# Substitutions in a minibinder against MraZ

The target is the transcriptional regulator MraZ from Algoriphagus.

Target sequence: MFNCRYDCKLDPKGRLVLPSKIKGAIPEANGNALMLQMAADRCLKLYPMVEFRKLESQVNALSDHNEETRRLKRSFFTRITEVELDSAGRFLIPKAFQEYAGLDKDVILVGVGSKIEMWSADRYKDFVIEDDIEMSKQMEKHLS

Starting binder sequence: MISLEEIRRLLKPLKPPKDQDELEDEEFFERQVRKIEEILKSLGITLIIPEGDTVYLISKNGKEIEMPKYVLYNPRYGLAYNIYEVLQ

This is the structural model for those sequences.
């Protein structure tokens, strides 16, 4: 469970050091492979492979005989790529994925359950509710 | 009709770039393209690579689909699914 915000830096070669608390929360059986996804709201999602396989199974269950679900499957698998942690705990974010998410030097990682969201700092500000009064209103509206 | 898993098996020898330097290496790209073109020929598919970030698959039946150029480095997922689609 990844439950914190981490302010990270993207190096000039497009690599990012995975915070040690996040790396430590990944089961050892996962190994070093992670799946990177172009996600809604122009952010990236990063999955341990054990979690990605669950999502992959759900997507693969969609029918290949229906044009709409076939398009969905193709789109889904076109917008992911496997990345690997190196010995320094870094992974490469391909250029196209950096451009999709608008990543620059400052990257925010946010744990959301069993996966990690990756944001440009500017887009994160625009996306999150930072006003405590507005946050309370939305919590009351959608919870209880 | 060839299955997605048979397509993935044909693509298995393709190795993704190890790092950003390889990803940006023109000679690596040309070798990757040649390997992909050999596989596509066996399936009756032509690969068209114009300038820019979009490439095309054209089946012998004339069906044409576009995909991002980076998909050429994603054989198990993006490339396989686009090959499967153009053959439908």
């Amino acid at each position: 469970m990844f439950n914190c915000r981490y302010d990270c830096k993207l190096d000039p070669k497009g690599r990012l050091v995975l915070p040690s608390k996040i790396k430590g929360a990944i089961p050892e059986a996962n190994g070093n492979a992670l799946m990177l996804q172009m996600a809604a709201d122009r952010c990236l999602k990063l999955y341990p492979m054990v979690e990605f396989r669950k999502l992959e199974s759900q997507v693969n269950a969609l029918s290949d005989h229906n044009e709409e679900t076939r398009r969905l499957k193709r789109s889904f698998f076109t917008r992911i790529t496997e990345v690997e942690l190196d010995s320094a705990g870094r992974f490469l974010i391909p250029k196209a994925f950096q451009e999709y998410a608008g990543l620059d030097k400052d990257v925010i990682l946010v744990g959301v359950g069993s996966k990690i969201e990756m944001w440009s700092a500017d887009r994160y500000k625009d996306f999150v509710i930072e006003d405590d009064i507005e946050m309370s209103k939305q919590m009351e509206k959608h919870l209880s | 009709m060839i299955s997605l898993e048979e397509i993935r098996r044909l693509l298995k020898p393709l190795k993704p770039p190890k790092d950003q330097d390889e990803l940006e290496d023109e000679e690596f790209f040309e070798r990757q393209v040649r390997k992909i073109e050999e596989i596509l020929k066996s399936l009756g598919i032509t690969l068209i690579i114009p300038e820019g970030d979009t490439v095309y698959l054209i089946s012998k039946n004339g069906k044409e689909i576009e995909m991002p150029k980076y998909v050429l480095y994603n054989p198990r997922y993006g490339l396989a699914y686009n090959i499967y689609e153009v053959l439908q």

Every structure and outcome described here is a computed prediction, and nothing has been measured.

## Step 1: Y70N

Y70N lowers predicted affinity relative to the reference, the best design so far, which for now is the starting binder. The binder's Tyr70 sits in helix 4, resting its ring against the target's Met38, Ala96 and Phe97 and hydrogen bonding to the backbone of Thr78. Asparagine can also form hydrogen bonds, but it is probably too short and polar to cover that hydrophobic patch. The variant cannot be placed reliably on the target, and Tyr70 stays.

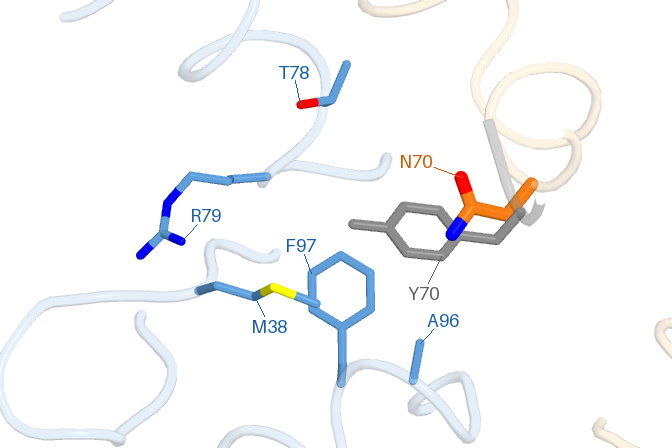
Y70N near the target's Met38, Thr78, Ala96 and Phe97, with the old side chain in gray, the new one in orange and target residues in blue. In every panel, a dashed line is a polar contact in that particular model; the description keeps to bonds found in a majority of the models.

## Step 2: Q20Y

With Q20Y, predicted affinity is essentially unchanged. Gln20, in binder helix 2, only brushes the target's Lys13, Leu92, Ile93 and Lys95, whereas tyrosine settles against Lys13 and Leu92. Elsewhere, the binder's Tyr84 loses contact with the target's Asp64, so the gain and loss may cancel. The substitution is not kept.

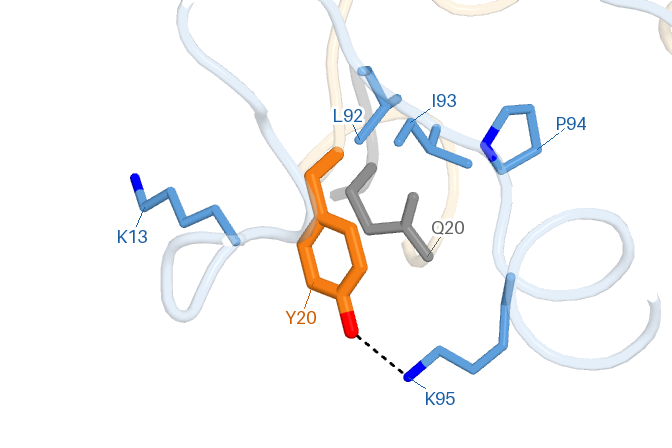
Q20Y beside the target's Lys13, Leu92, Ile93 and Lys95.

## Step 3: Q88E

Q88E makes no real difference to predicted affinity. This is the binder's last residue, and it merely grazes the target's Arg70 as either glutamine or glutamate. A negative charge near an arginine looks attractive, but no salt bridge forms, perhaps because a chain end is too mobile to hold one. The reference keeps Gln88.

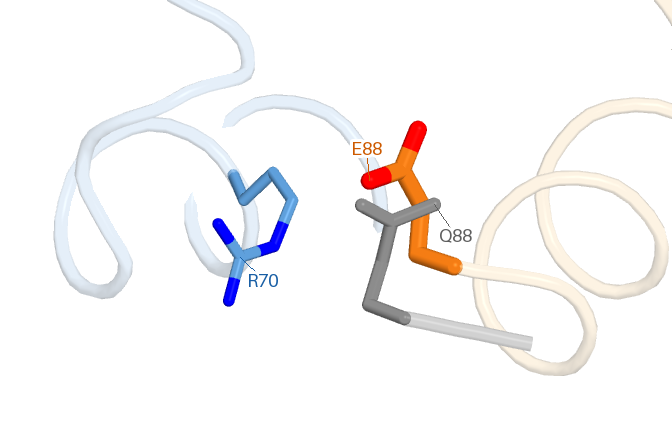
Q88E and the target's Arg70.

## Step 4: Y77T

Predicted affinity falls sharply with Y77T. From the loop between binder helices 4 and 5, Tyr77 reaches into a hydrophobic cluster formed by the target's Met35, Phe52, Phe77 and Ile80. Threonine has neither the length nor the broad face of the ring, and would likely leave this site unfilled. No dependable binding arrangement emerges, and the variant is dropped.

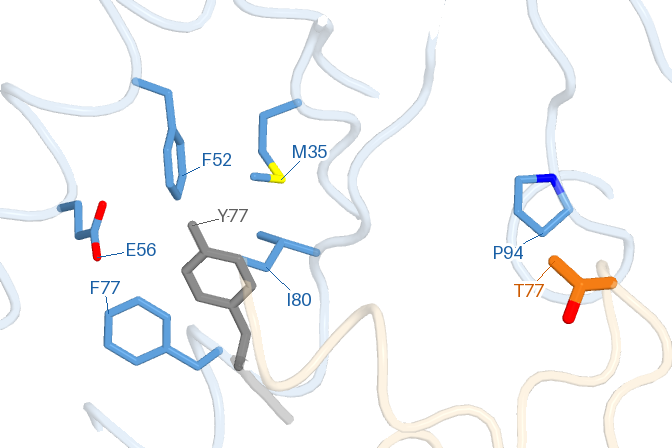
Y77T, with the variant laid onto the reference pose, among the target's Met35, Phe52, Phe77 and Ile80.

## Step 5: G78Y

G78Y brings a large fall in predicted affinity. The binder's Gly78, in helix 5, comes close enough to the target's Phe77 for their backbones to hydrogen bond. Such a close approach suits a residue without a side chain, and a tyrosine ring probably pushes the surfaces apart. The modelled complex becomes uncertain, and glycine is retained.

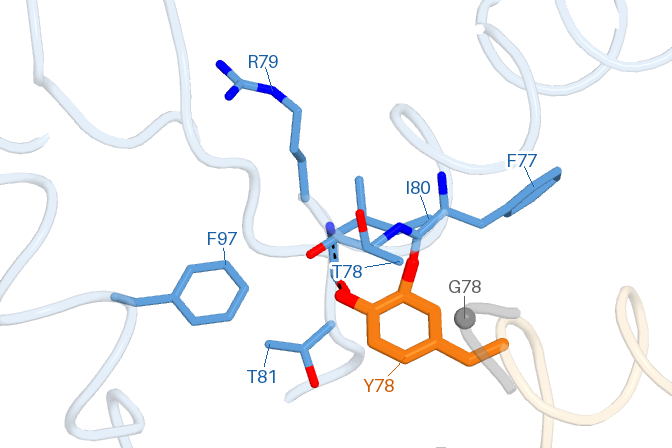
G78Y next to the target's Phe77, Thr78, Arg79 and Ile80.

## Step 6: Y81F

Y81F leaves predicted affinity about where it was. Tyr81, in binder helix 5, lies against the target's Lys73, Arg74 and Phe77 and hydrogen bonds to Asn60. Phenylalanine keeps the packing but gives up the hydrogen bond. Meanwhile the binder's Arg76 gains a salt bridge to the target's Glu82, and the binder's Asn82 stops resting against the target's Arg74. The ring seems to matter more than its hydroxyl, and with no advantage to the change, Tyr81 remains.

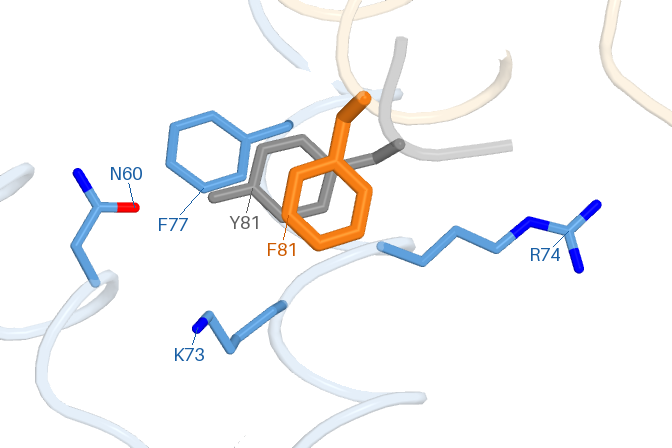
Y81F with the target's Asn60, Lys73, Arg74 and Phe77.

## Step 7: N82F

Predicted affinity rises with N82F. The binder's Asn82, in helix 5, hydrogen bonds to the target's Arg74 and Thr78 and leans on the arginine. Phenylalanine trades those bonds for packing against both residues. The aliphatic stem of arginine and the methyl group of threonine offer a nonpolar surface, which may suit a ring better than an amide that has to compete with water.

The wider interface shifts too, and may share in the gain. The binder's Pro17 and Asp19 pick up the target's Leu92 and Arg15, respectively, and binder Asn74 gains a hydrogen bond to the backbone of target Glu82. The binder's Tyr70 leaves Met38, and its Tyr77 leaves Phe77 and Ile80. This variant becomes the reference.

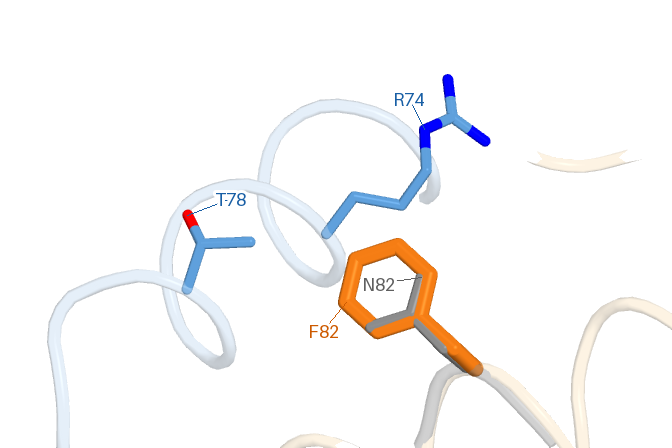
N82F against the target's Arg74 and Thr78, with the old binder laid onto the new pose.

## Step 8: E26P

E26P has no appreciable effect on predicted affinity. Position 26 is in binder helix 3, and neither glutamate nor proline makes a lasting contact with the target. Proline often disturbs helices, but any such cost does not show here. Glu26 stays.

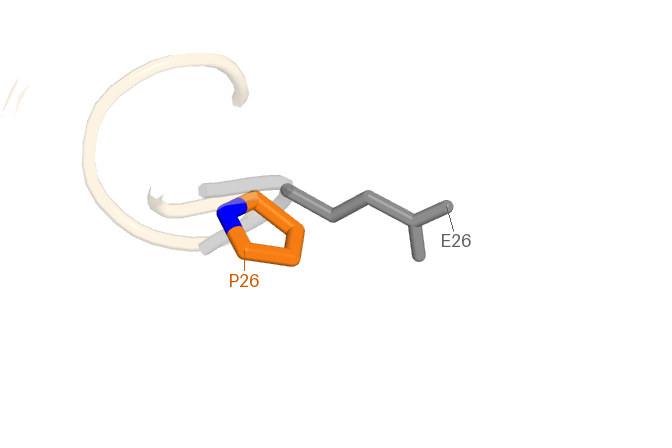
E26P, with no target residue close enough to be drawn.

## Step 9: I2V

Predicted affinity holds steady with I2V. The substitution trims a methylene from a residue near the binder's N terminus that does not engage the target before or after. The reference is unchanged.

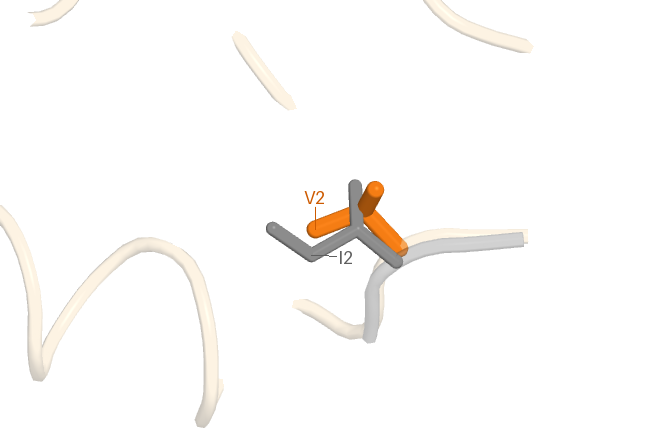
I2V, with no target residue within drawing range.

## Step 10: Q20Y, Y73S and Y77K

Together, Q20Y, Y73S and Y77K make predicted affinity fall steeply. In the current reference, the binder's Gln20 lies against the target's Lys13 and Lys95 and hydrogen bonds to the backbone of each. Binder Tyr73, in helix 4, only skims the target's Thr81, while binder Tyr77 now nestles among the target's Met35, Met49, Phe52 and Glu56.

The variant has no trustworthy placement to compare with these contacts. Y77K is the likeliest cause, since it puts a charge into a largely hydrophobic site and losing this ring was already costly in step 4. Q20Y was neutral on the starting binder, but the combination isolates nothing. None of these substitutions is kept.

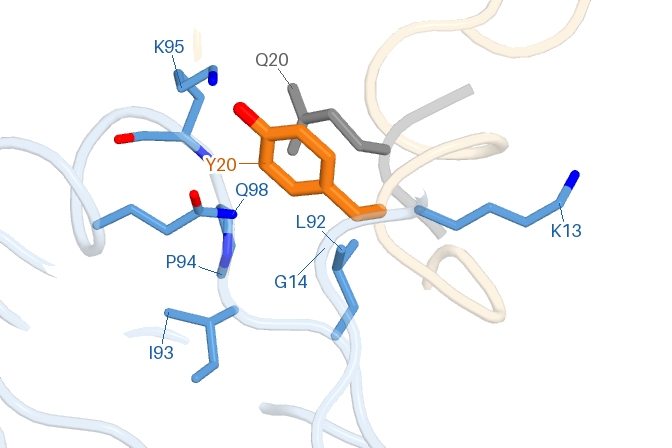
Q20Y, with the variant laid onto the reference pose, near the target's Lys13, Gly14, Leu92 and Lys95.

## Step 11: Y77N

Y77N causes a large drop in predicted affinity. Asparagine at binder position 77 still touches the target's Met35 and forms new hydrogen bonds to Arg53 and Glu82, but it loses the tyrosine's contacts with Met49, Phe52 and Glu56. As with threonine, the likely problem is too little hydrophobic surface, which the polar bonds apparently cannot replace. The reference keeps its tyrosine.

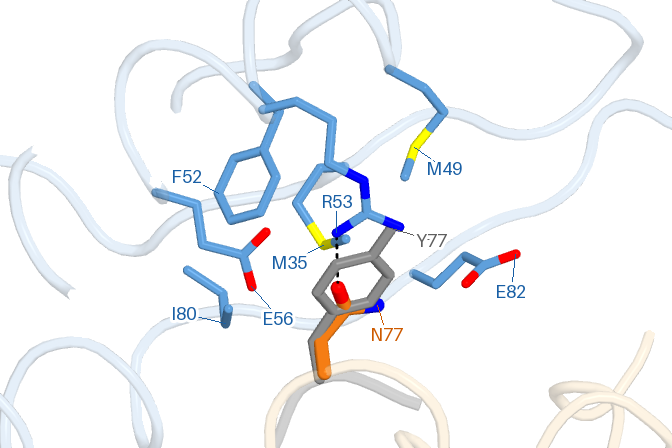
Y77N among the target's Met35, Met49, Phe52, Arg53, Glu56 and Glu82.

## Step 12: D19K

Predicted affinity falls with D19K. Asp19, in the loop before binder helix 2, lies against the target's Lys13 and Arg15, while lysine there makes only a glancing contact with Leu92. The neighbors also let go: binder Pro17 leaves the target's Leu92, and binder Gln20 loses its backbone hydrogen bond to Lys13. Although the aspartate forms no salt bridge, reversing its charge beside basic residues plausibly repels the whole loop. Asp19 is retained.

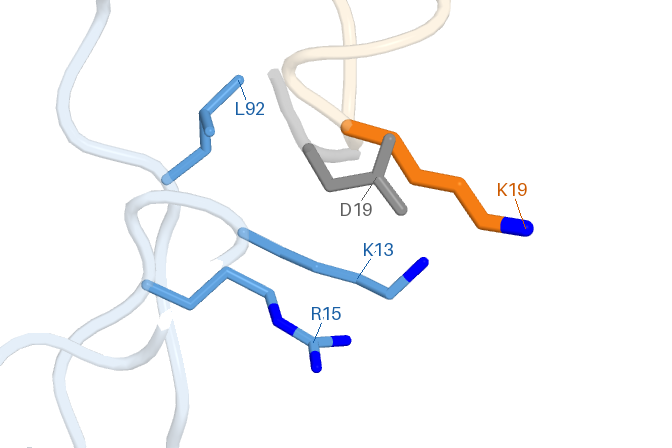
D19K near the target's Lys13, Arg15 and Leu92.

## Step 13: Q20L, I65V and E85D

With Q20L, I65V and E85D combined, predicted affinity rises substantially. The binder's Leu20 keeps the backbone hydrogen bond to the target's Lys13 and the packing against Lys13 and Lys95. It gives up the glutamine's hydrogen bond to the Lys95 backbone but adds contact with Gly14 and Leu92, a setting that should suit an aliphatic side chain.

The other substitutions shorten side chains near the target's Arg74. In binder strand 3, Val65 no longer reaches it as Ile65 did, and in helix 5, Asp85 preserves the salt bridge of Glu85 without the accompanying packing. The binder's Tyr70 also gains contact with the target's Phe97. Leu20 offers the most visible explanation, but no variant separates these substitutions, so the credit belongs to the set. All are carried into the new reference.

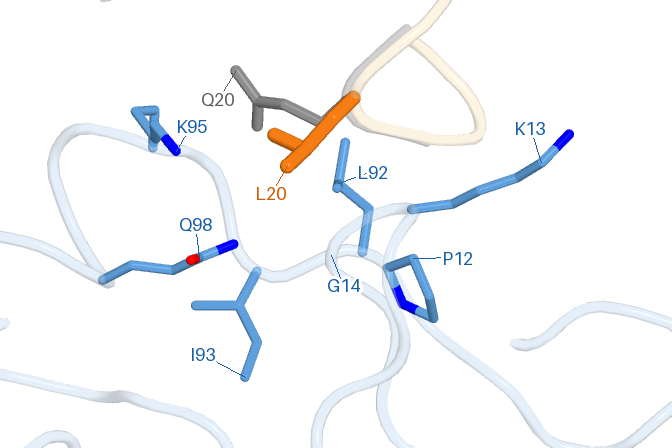
Q20L beside the target's Lys13, Gly14, Leu92 and Lys95.

## Step 14: R76M

R76M lowers predicted affinity. The binder's Arg76, in the loop after helix 4, forms a salt bridge with the target's Glu82, which the uncharged methionine hardly reaches. Binder Tyr77 regains the target's Ile80, but binder Val71 loses Thr78. The missing charge pair is the simplest explanation, and Arg76 stays.

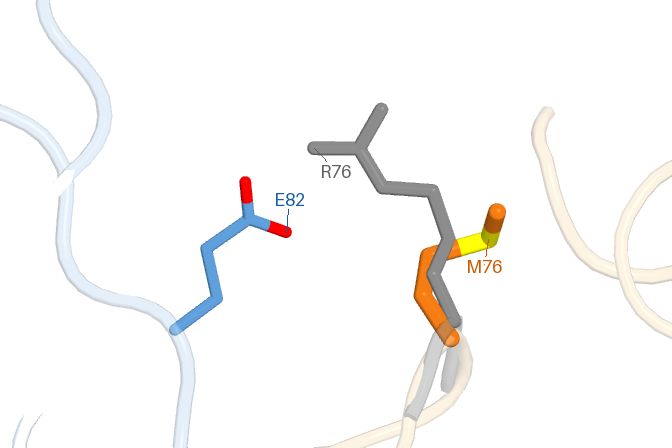
R76M and the target's Glu82.

## Step 15: V71A

Predicted affinity falls a long way with V71A. Val71, in binder helix 4, rests on the target's Thr78, and alanine is too short to maintain the contact. That seems a small loss for so large an effect, so the valine may also brace this part of the binder, though the contacts do not establish it. The substitution is discarded.

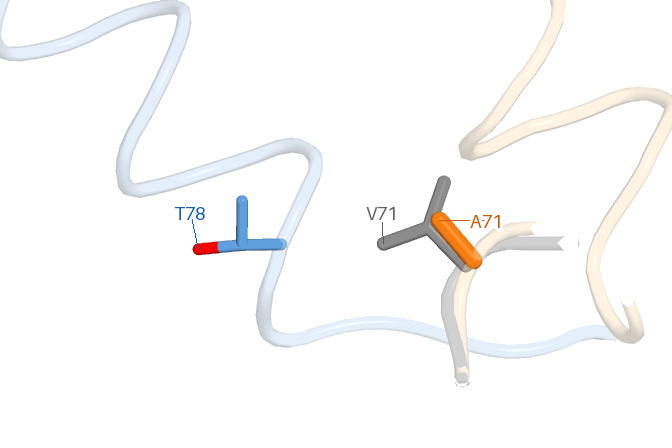
V71A opposite the target's Thr78.

## Step 16: V71L, R76M and F82Y

The combination of V71L, R76M and F82Y sends predicted affinity sharply down. The binder's Leu71 still touches the target's Thr78, and Met76 again forfeits the salt bridge to the target's Glu82. Binder Tyr82 keeps Thr78 but loses the phenylalanine's contact with Arg74. Further away, the binder's Leu23 leaves the target's Pro94 and its Tyr84 loses a hydrogen bond to Asp64, although its Tyr77 gains Ile80.

R76M alone cost less, which suggests that the larger residues at 71 or 82 add to the damage. Their shares cannot be separated, and the reference stands.

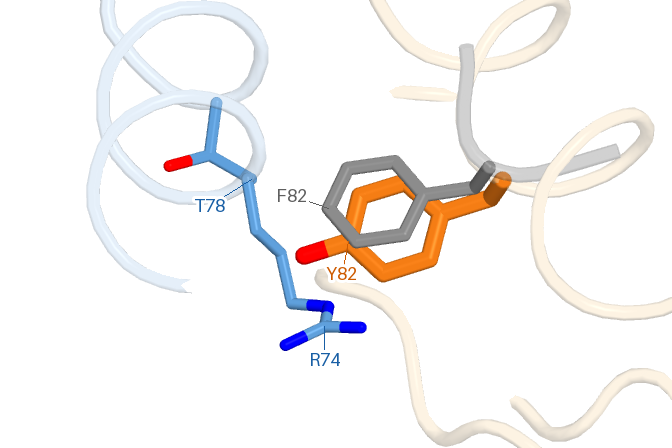
F82Y with the target's Arg74 and Thr78.

## Step 17: N74H

N74H produces a steep fall in predicted affinity. From the loop after helix 4, the binder's Asn74 hydrogen bonds to the backbone of the target's Ile80 and Glu82 while touching Thr81 between them. An asparagine amide can donate and accept at once, a good match for an exposed strand edge. Histidine hydrogen bonds to Thr81 and contacts both Thr81 and Pro94, but loses the backbone bonds, probably because its ring cannot reproduce that geometry. Asn74 is kept.

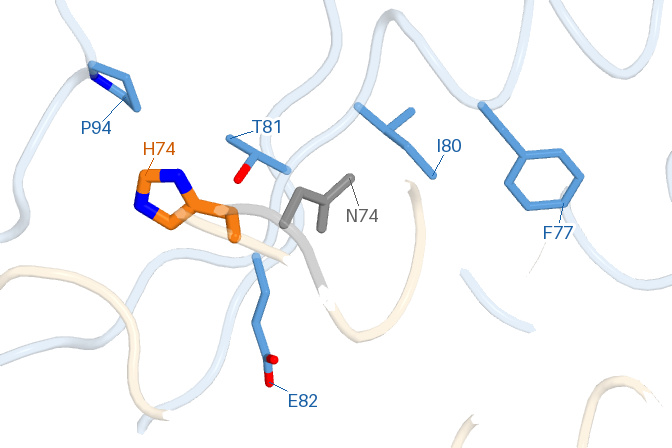
N74H near the target's Ile80, Thr81, Glu82 and Pro94.

## Step 18: P68F

Predicted affinity drops heavily with P68F. Pro68, in binder strand 3, sits against the target's Thr78, as do the binder's Val71 and Phe82. Phenylalanine may overcrowd this spot, or the binder's backbone may depend on proline's rigidity. The variant finds no convincing position on the target, leaving those explanations unresolved, and proline stays.

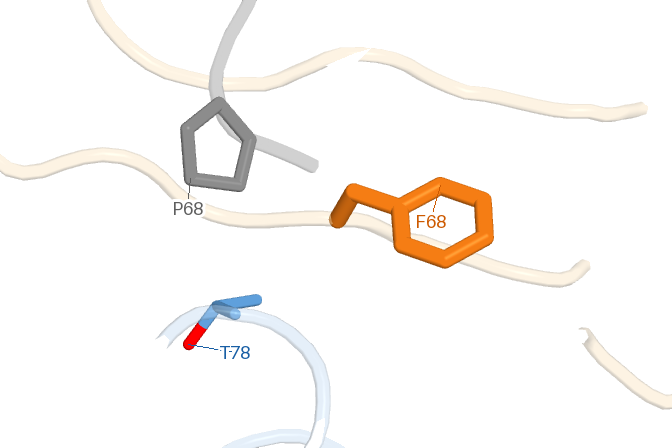
P68F, with the variant laid onto the reference pose, beside the target's Thr78.

## Step 19: L23E

With L23E, predicted affinity rises. The binder's Leu23, in helix 2, lies against the target's Pro94 and Lys95. Glutamate keeps the proline contact and exchanges the packing against Lys95 for a hydrogen bond to its backbone, while binder Pro17 loses touch with the target's Leu92. The likely benefit is a side chain whose stem still covers the proline and whose carboxylate can accept a bond from a backbone amide. This variant becomes the reference.

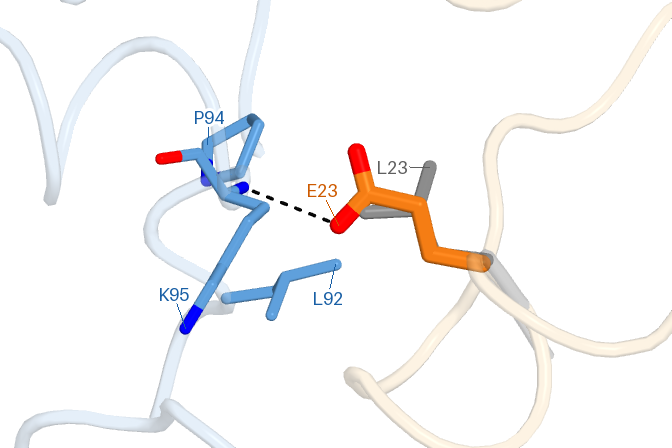
L23E with the target's Leu92, Pro94 and Lys95.

## The final design

The best design overall is that of step 19, carrying Q20L, L23E, I65V, N82F and E85D. Its predicted affinity is far above that of the starting binder, and its interface is modelled with confidence.

Final binder sequence: MISLEEIRRLLKPLKPPKDLDEEEDEEFFERQVRKIEEILKSLGITLIIPEGDTVYLISKNGKEVEMPKYVLYNPRYGLAYFIYDVLQ

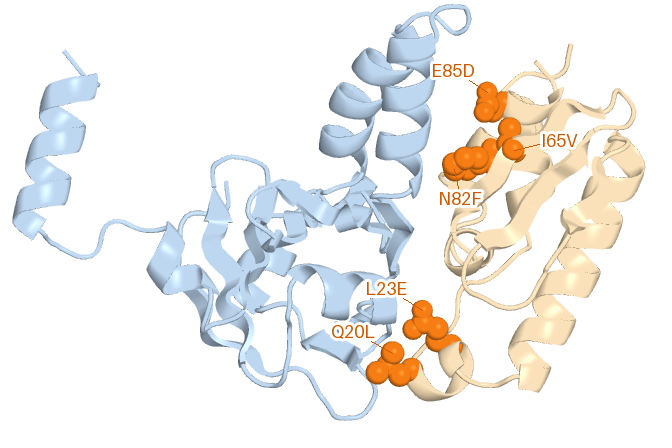
The whole final complex, with the target in pale blue, the binder in pale orange and the side chains that differ from the start as orange spheres.

## What the predictions favor against MraZ

The predictions favor an interface centered on binder residues 68 to 85. Tyrosine at 77 fills the site around the target's Met35, Met49 and Phe52, and tyrosine at 70 covers Ala96 and Phe97, with short polar replacements faring poorly at both. Binder position 81 accepts either tyrosine or phenylalanine, and phenylalanine is preferred to asparagine at 82, over the target's Arg74 and Thr78. Close fit appears to matter nearby: the binder does best keeping Pro68, Val71 and Gly78, avoiding aromatic bulk at 68 and 78 and truncation at 71.

Polar residues are favored where they have a well-placed partner. The binder's Asn74 meets the backbone of the target's Ile80 and Glu82, its Arg76 pairs with Glu82, and an acid at 85 pairs with the target's Arg74. Histidine at 74 and methionine at 76 give up those bonds and lower predicted affinity.

At the patch around the target's Lys13, Arg15 and Leu92 to Lys95, the predictions favor aspartate over lysine at binder position 19 and glutamate over leucine at 23. Leucine fits well at 20, although its benefit is seen only together with Val65 and Asp85. The substitutions tried at binder positions 2, 26 and 88, away from the interface or at its fringe, offer no predicted gain.